# Side-chain swaps in a nanobody against ribosomal protein bS18

The target is the bacterial small ribosomal subunit protein bS18.

Target sequence: MTYRSGKTRKSTQNNAEKKNKEKPMNNCFFCSQNYEEIDYKDVNLLRRFTSGQAKIIDPRYTRTCAKHQRQLANAIKRARFLALLPFVRR

Starting nanobody, numbered sequentially along the chain: QVQLQESGGGLVQAGGSLRLSCAASGFTFTTYYMGWYRQAPGKEREFVAAIIGSSDLQYADSVKGRFTISRDNAKNTVYLQMNSLKPEDTAVYYCAAMKGTSPQFRIYWGQGTQVTVSS

A model of the two together, with the target as the first chain:
Amino acid sequence: MTYRSGKTRKSTQNNAEKKNKEKPMNNCFFCSQNYEEIDYKDVNLLRRFTSGQAKIIDPRYTRTCAKHQRQLANAIKRARFLALLPFVRR
Amino acid sequence: QVQLQESGGGLVQAGGSLRLSCAASGFTFTTYYMGWYRQAPGKEREFVAAIIGSSDLQYADSVKGRFTISRDNAKNTVYLQMNSLKPEDTAVYYCAAMKGTSPQFRIYWGQGTQVTVSS
Repeated sequence: MTYRSGKTRKSTQNNAEKKNKEKPMNNCFFCSQNYEEIDYKDVNLLRRFTSGQAKIIDPRYTRTCAKHQRQLANAIKRARFLALLPFVRR
Repeated sequence: QVQLQESGGGLVQAGGSLRLSCAASGFTFTTYYMGWYRQAPGKEREFVAAIIGSSDLQYADSVKGRFTISRDNAKNTVYLQMNSLKPEDTAVYYCAAMKGTSPQFRIYWGQGTQVTVSS
């Protein structure tokens, strides 16, 4: 859930000024918990965002903002290299 | 083309030491995670040690305090110093590389070097 009705307000307040001041999304799990970064060693956390086939779950279903989704993907990649998480299965 | 060539394996008595080397070519060495895996006969390949980023070193619990991973960027080489070796360390040791700056999850493997630890 976006706590602001973003489309109408974005078009009203157009341009770059807003993107420098945008706060974390209220409905993003990582934003609401004030995560600055995602620890790749926190396997229990990372498993919550991977499917039974070990794929990274679509952020639409997990309500993960784009910034934290990139951090999550990087953390999962590191965890896979260390054999802390399995690779994707077909 | 990522190419990895391991060396330094051999036969050693329990309690002994070996130093493995992995010469790397075909990529920008410093942009890759580098590490070691091993595989004993009839078992799955298992993680041993890795260098992630510039200075993040990670070890499997079974080798902590006995093995040390390091790298020499000038020689594009990663090392595994293995001390206090045990018979259960007997395996083929594989160098592993994965590009840290890419979304790909591909691990590149060397051909392996045999380490045999006798009782």

Every structure and binding outcome here comes from a computed prediction of the interface, not from measurement.

## The CDR2 edge and the surroundings of target F81

Step 1. The starting binder is the first reference. Its I52, in CDR2, rests against target R78 and L82, and the backbone of its K99, in CDR3, hydrogen-bonds to target K77. What happens to binding with I52→Y + K99→N?

Prediction: Binding decreases. The variant cannot be placed reliably on the target, so its contacts are unknown. Tyrosine may be too bulky at 52, but either swap could be responsible.

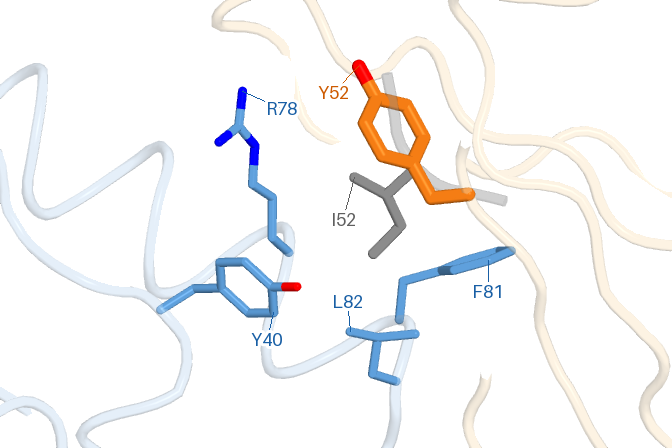
I52→Y near target Y40, R78, F81 and L82, with the old side chain gray, the new one orange and target residues blue. These views use one predicted model apiece and draw its polar contacts as dashes; the discussion ignores those that don't recur across predictions.

Step 2. Binder D56 (CDR2) hydrogen-bonds to target Y40, and binder A96 (CDR3) lies against target F81. How would you characterise the effect of D56→K + A96→V?

Prediction: Unfavourable, with binding expected to suffer. No dependable complex emerges. Reversing the charge could disturb the bond to Y40, or valine could crowd F81.

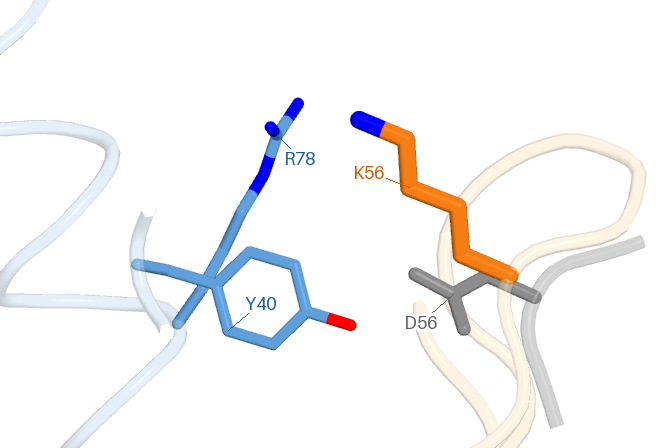
D56→K beside target Y40 and R78.

Step 3. Binder M98, in CDR3, touches target K77 and F81. How does M98→L change binding?

Prediction: It leaves binding about as is, and the reference keeps methionine. Leucine reaches the same two residues, and binder F105 now also meets F81. One hydrophobic chain seems to substitute for the other.

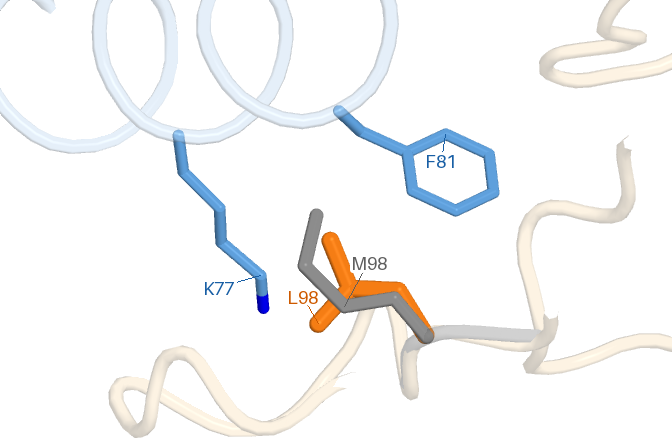
M98→L beside target K77 and F81.

Step 4. What happens to affinity when I52→K alone replaces the binder isoleucine lying against target R78 and L82?

Prediction: Affinity falls. The binder's placement becomes uncertain. Lysine would put a positive charge near an arginine and a leucine, probably a poor match for both.

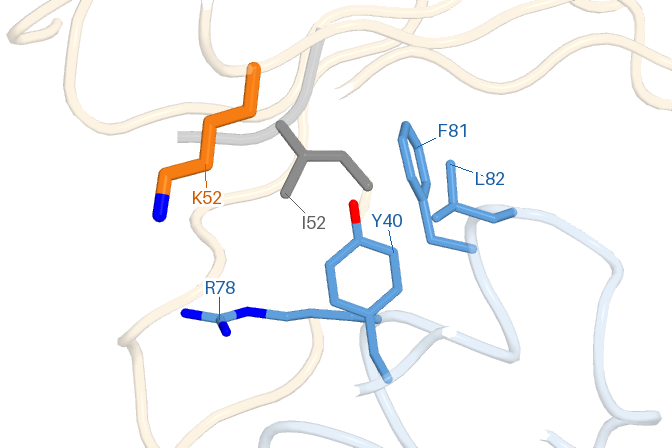
I52→K among target Y40, R78, F81 and L82.

Step 5. Binder M98 still contacts target K77 and F81. Will the M98→I variant bind worse?

Prediction: Yes, worse. There is no trustworthy arrangement to inspect. Since leucine is tolerated, shape is the likely issue: isoleucine branches right next to the backbone.

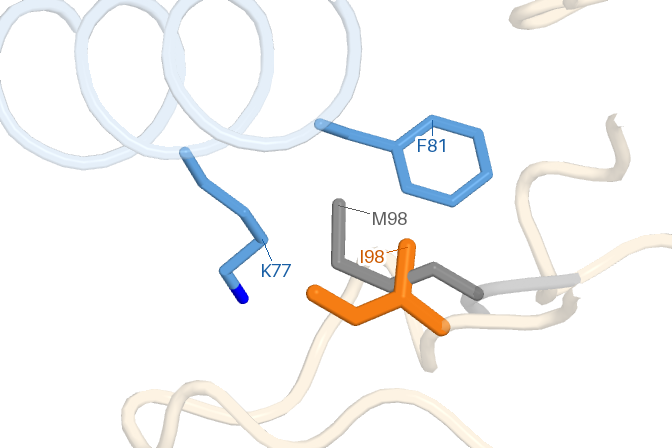
M98→I with target K77 and F81.

Step 6. Binder G35, in CDR1, only grazes target F81. Suppose G35→E is introduced: what happens to binding?

Prediction: Binding decreases sharply. The variant finds no convincing fit. Glycine probably leaves room for the target's ring, whereas glutamate brings bulk and charge to a hydrophobic spot.

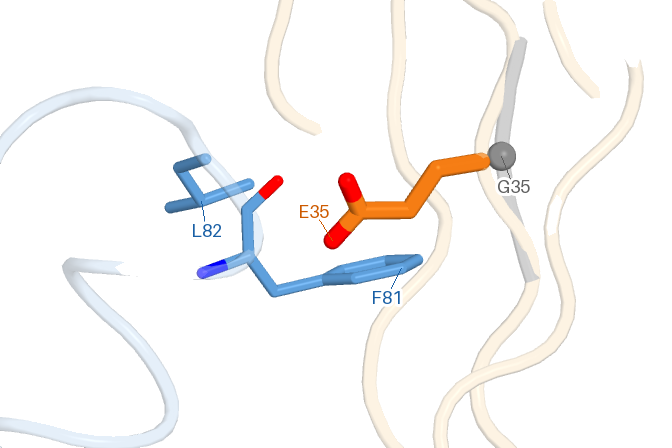
G35→E laid onto the earlier design's pose, with target F81 and L82.

## CDR3 along target K77, and the neighbouring loops

Step 7. In the binder's CDR3, A97 brushes target F81, and G100 brushes target N74 and K77. How would you describe the effect of A97→I + G100→L?

Prediction: Unfavourable, as modelled binding suffers. The new contacts cannot be assigned. Both swaps enlarge small residues, and either might distort the loop.

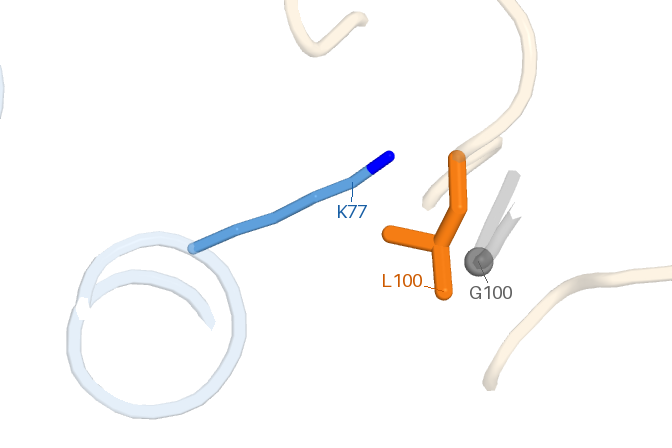
G100→L laid onto the earlier design's pose, near target K77.

Step 8. Briefly, how does G100→Q, at that same light contact with target N74 and K77, change binding?

Prediction: It boosts binding, and this variant becomes the reference. Glutamine itself still only skims those residues. Elsewhere, binder I52 and D56 settle against target Y40, and binder F105 reaches target I56. The benefit may be indirect, perhaps through a less flexible loop.

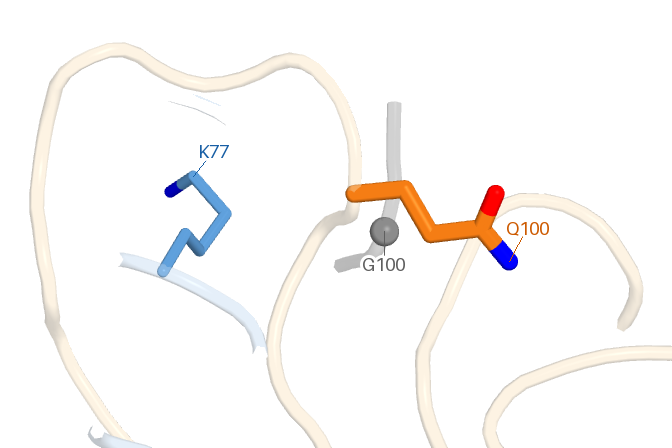
G100→Q near target K77.

Step 9. Binder I52 now touches target Y40, R78 and L82, while binder S102 (CDR3) makes a backbone hydrogen bond to target K77. What happens to affinity with I52→Y + S102→Y?

Prediction: Affinity falls steeply. The complex is too uncertain to read. Both variants carrying Y52 lose ground, which suggests crowding there, but neither isolates that swap.

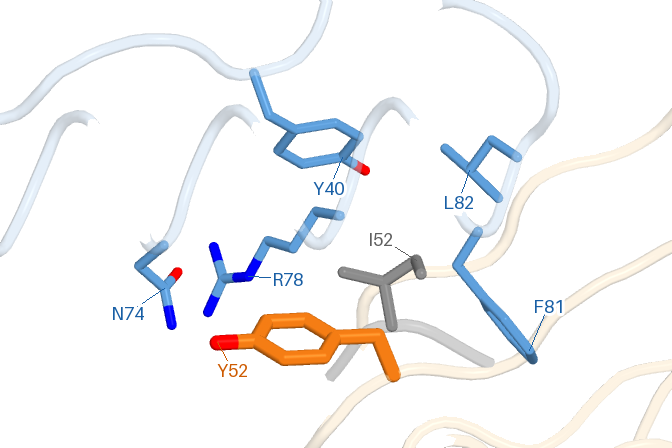
I52→Y laid onto the earlier design's pose, with target Y40, N74, R78, F81 and L82.

Step 10. Binder F29, in CDR1, has no lasting contact with the target, and binder K99 bonds to target K77 through its backbone. Will F29→I + K99→S bind worse?

Prediction: No, better, and both swaps join the reference. I29 also makes no lasting contact, S99 keeps the backbone bond, and binder Q104 loses its own bond to K77. These contacts do not explain the gain. Removing a positive charge near a basic target might help, but neither swap can be credited alone.

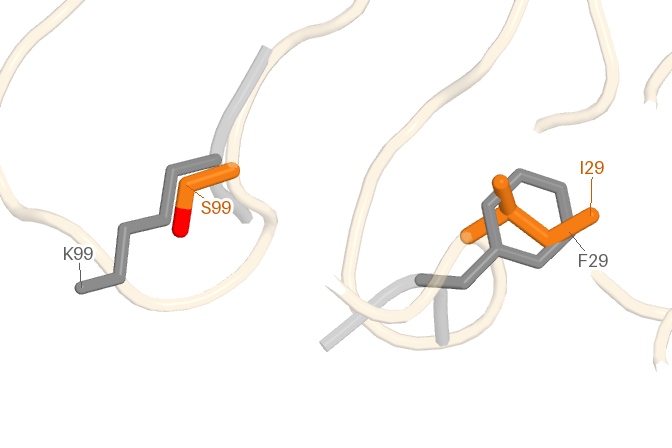
F29→I + K99→S, with no target residue close enough to be drawn.

## The face of the target helix

Step 11. In this reference, binder M98 lies against target K77, F81 and F87. If M98→K is introduced, what happens to binding?

Prediction: Binding decreases greatly. Lysine retains only the F81 contact. Binder S99 loses its bond to K77, and binder F105 parts from target I76 and K77. A positive charge seems ill suited to a site between aromatic rings and another lysine.

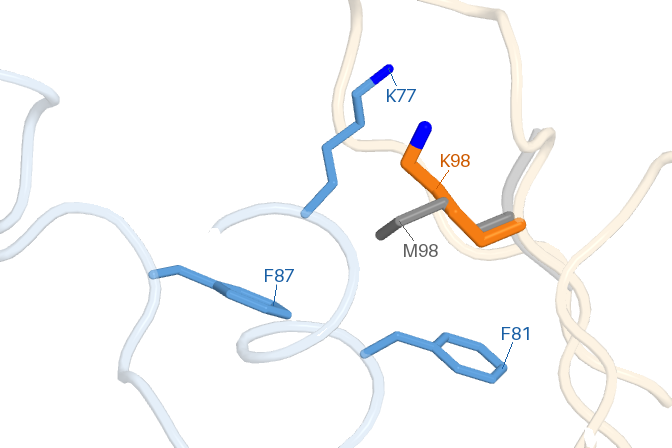
M98→K among target K77, F81 and F87.

Step 12. Binder D56 touches and hydrogen-bonds to target Y40, and binder M98 meets target K77, F81 and F87. How would you characterise D56→W + M98→W?

Prediction: Strongly unfavourable for binding. The nanobody adopts a different orientation, with W98 against target L82 and W56 lacking a consistent partner. The original arrangement probably cannot accommodate one or both large rings.

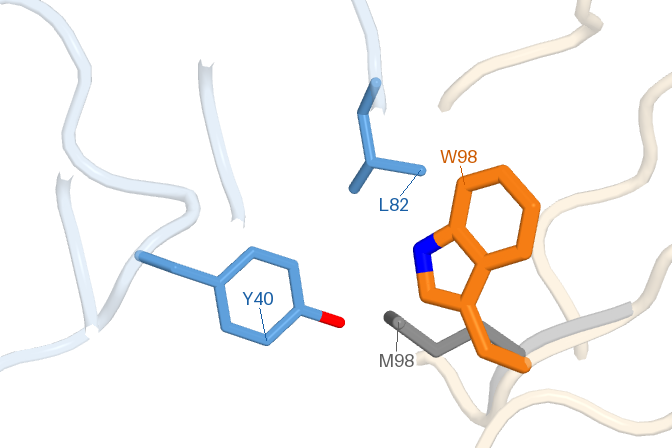
M98→W with target Y40 and L82, the old binder laid onto the new pose.

Step 13. Binder Y33, in CDR1, lies across target K77, R78 and F81 and hydrogen-bonds to R78. In short, how does Y33→R change binding?

Prediction: It erodes binding severely. No reliable placement remains. The swap trades an aromatic ring for a positive charge that K77 and R78 probably repel.

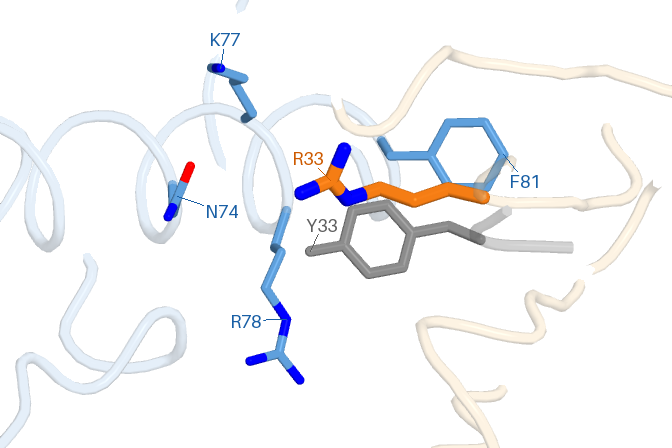
Y33→R among target N74, K77, R78 and F81.

Step 14. Binder F105, in CDR3, nestles among target I56, I76, K77, R80 and F87. What happens to affinity when F105→H is introduced?

Prediction: Affinity rises greatly, making this the new reference. Histidine gives up I56, keeps the other contacts and hydrogen-bonds to R80. Binder Q100 also gains a backbone bond to K77. A ring that can accept a hydrogen bond likely suits this partly polar site better than a purely hydrophobic one.

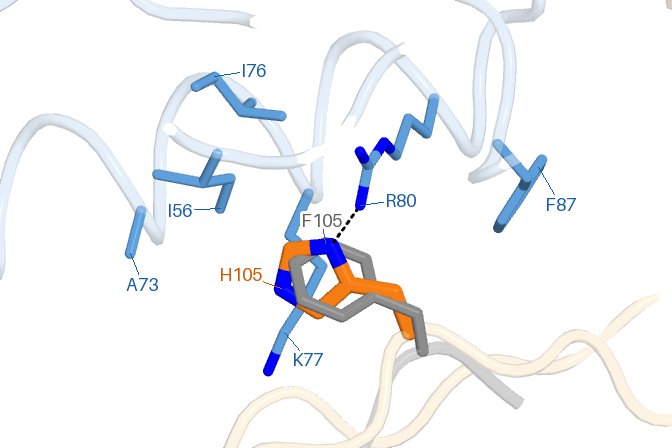
F105→H among target I56, A73, I76, K77, R80 and F87.

## CDR2 beside target Y40 and L82

Step 15. Binder Q58 hydrogen-bonds to target Y40 and leans on target L82. Will the Q58→K variant bind worse?

Prediction: Yes, far worse. Lysine touches both residues but loses the hydrogen bond and sits near the like charge of target K41. Those costs apparently outweigh a new contact between binder I52 and target F81.

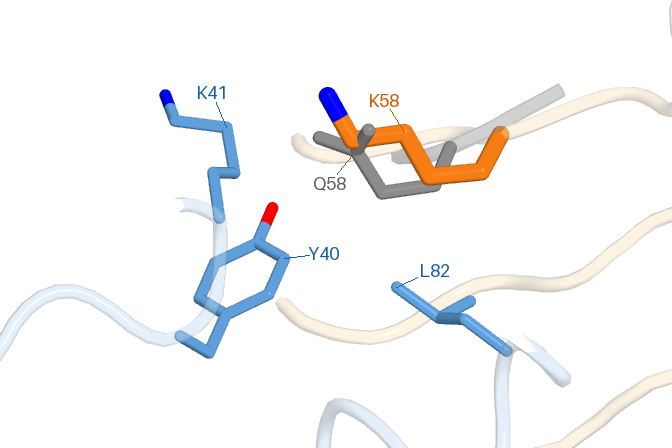
Q58→K beside target Y40, K41 and L82.

Step 16. Binder I52 spans target Y40, R78 and L82. What happens to binding with I52→T?

Prediction: Binding decreases sharply. Threonine reaches only L82, and the nanobody shifts. Binder Y33 gains target L82 but loses its contact with K77 and its hydrogen bond to R78, while target A83 passes from binder Y37 to F47. A new salt bridge from binder D56 to target K41 does not compensate. The smaller, more polar side chain probably underfills the site.

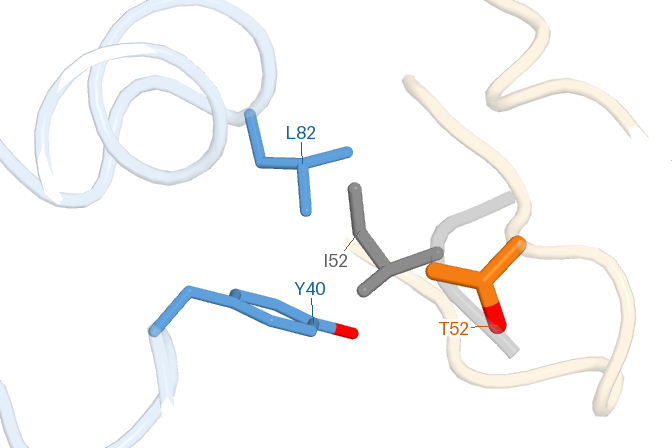
I52→T with target Y40 and L82, the old binder laid onto the new pose.

## The whole interface

The best design in the series is the reference from step 14, carrying F29→I + K99→S + G100→Q + F105→H. Its interface is modelled with confidence, and it is predicted to bind far better than the start.

Final sequence: QVQLQESGGGLVQAGGSLRLSCAASGFTITTYYMGWYRQAPGKEREFVAAIIGSSDLQYADSVKGRFTISRDNAKNTVYLQMNSLKPEDTAVYYCAAMSQTSPQHRIYWGQGTQVTVSS

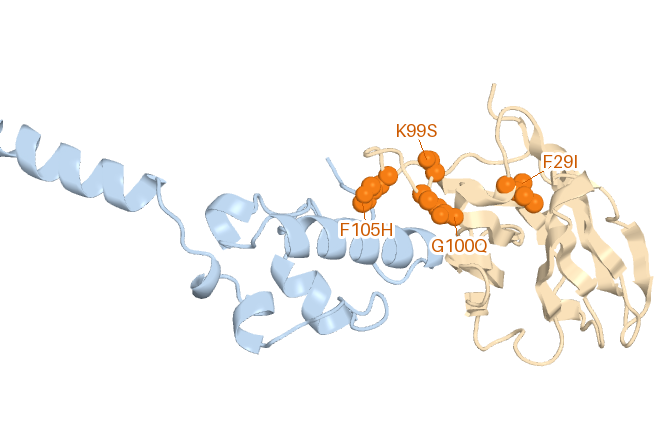
The whole final complex, with the target pale blue, the binder pale orange and side chains that differ from the start as orange spheres.

The predictions favour a snug hydrophobic surround for target F81 and L82, supplied by binder Y33, F47, A50, I52, A96, M98 and I107, with framework Y37 hydrogen-bonding to the backbone of F81. On the binder, they prefer tyrosine to arginine at 33, glycine to glutamate at 35, isoleucine to lysine or threonine at 52, and methionine or leucine to isoleucine at 98.

Around that core they favour hydrogen bonds: binder H105 to target R80, binder D56 and Q58 to target Y40, and the binder backbone at 99, 100 and 102 to target K77. Glutamine is preferred to glycine at 100.

They argue against added positive charge at binder positions 33, 52, 58 and 98, each near a target lysine or arginine. Large rings at 52, 56, 98 and 102 also look risky, although that evidence comes only from paired swaps.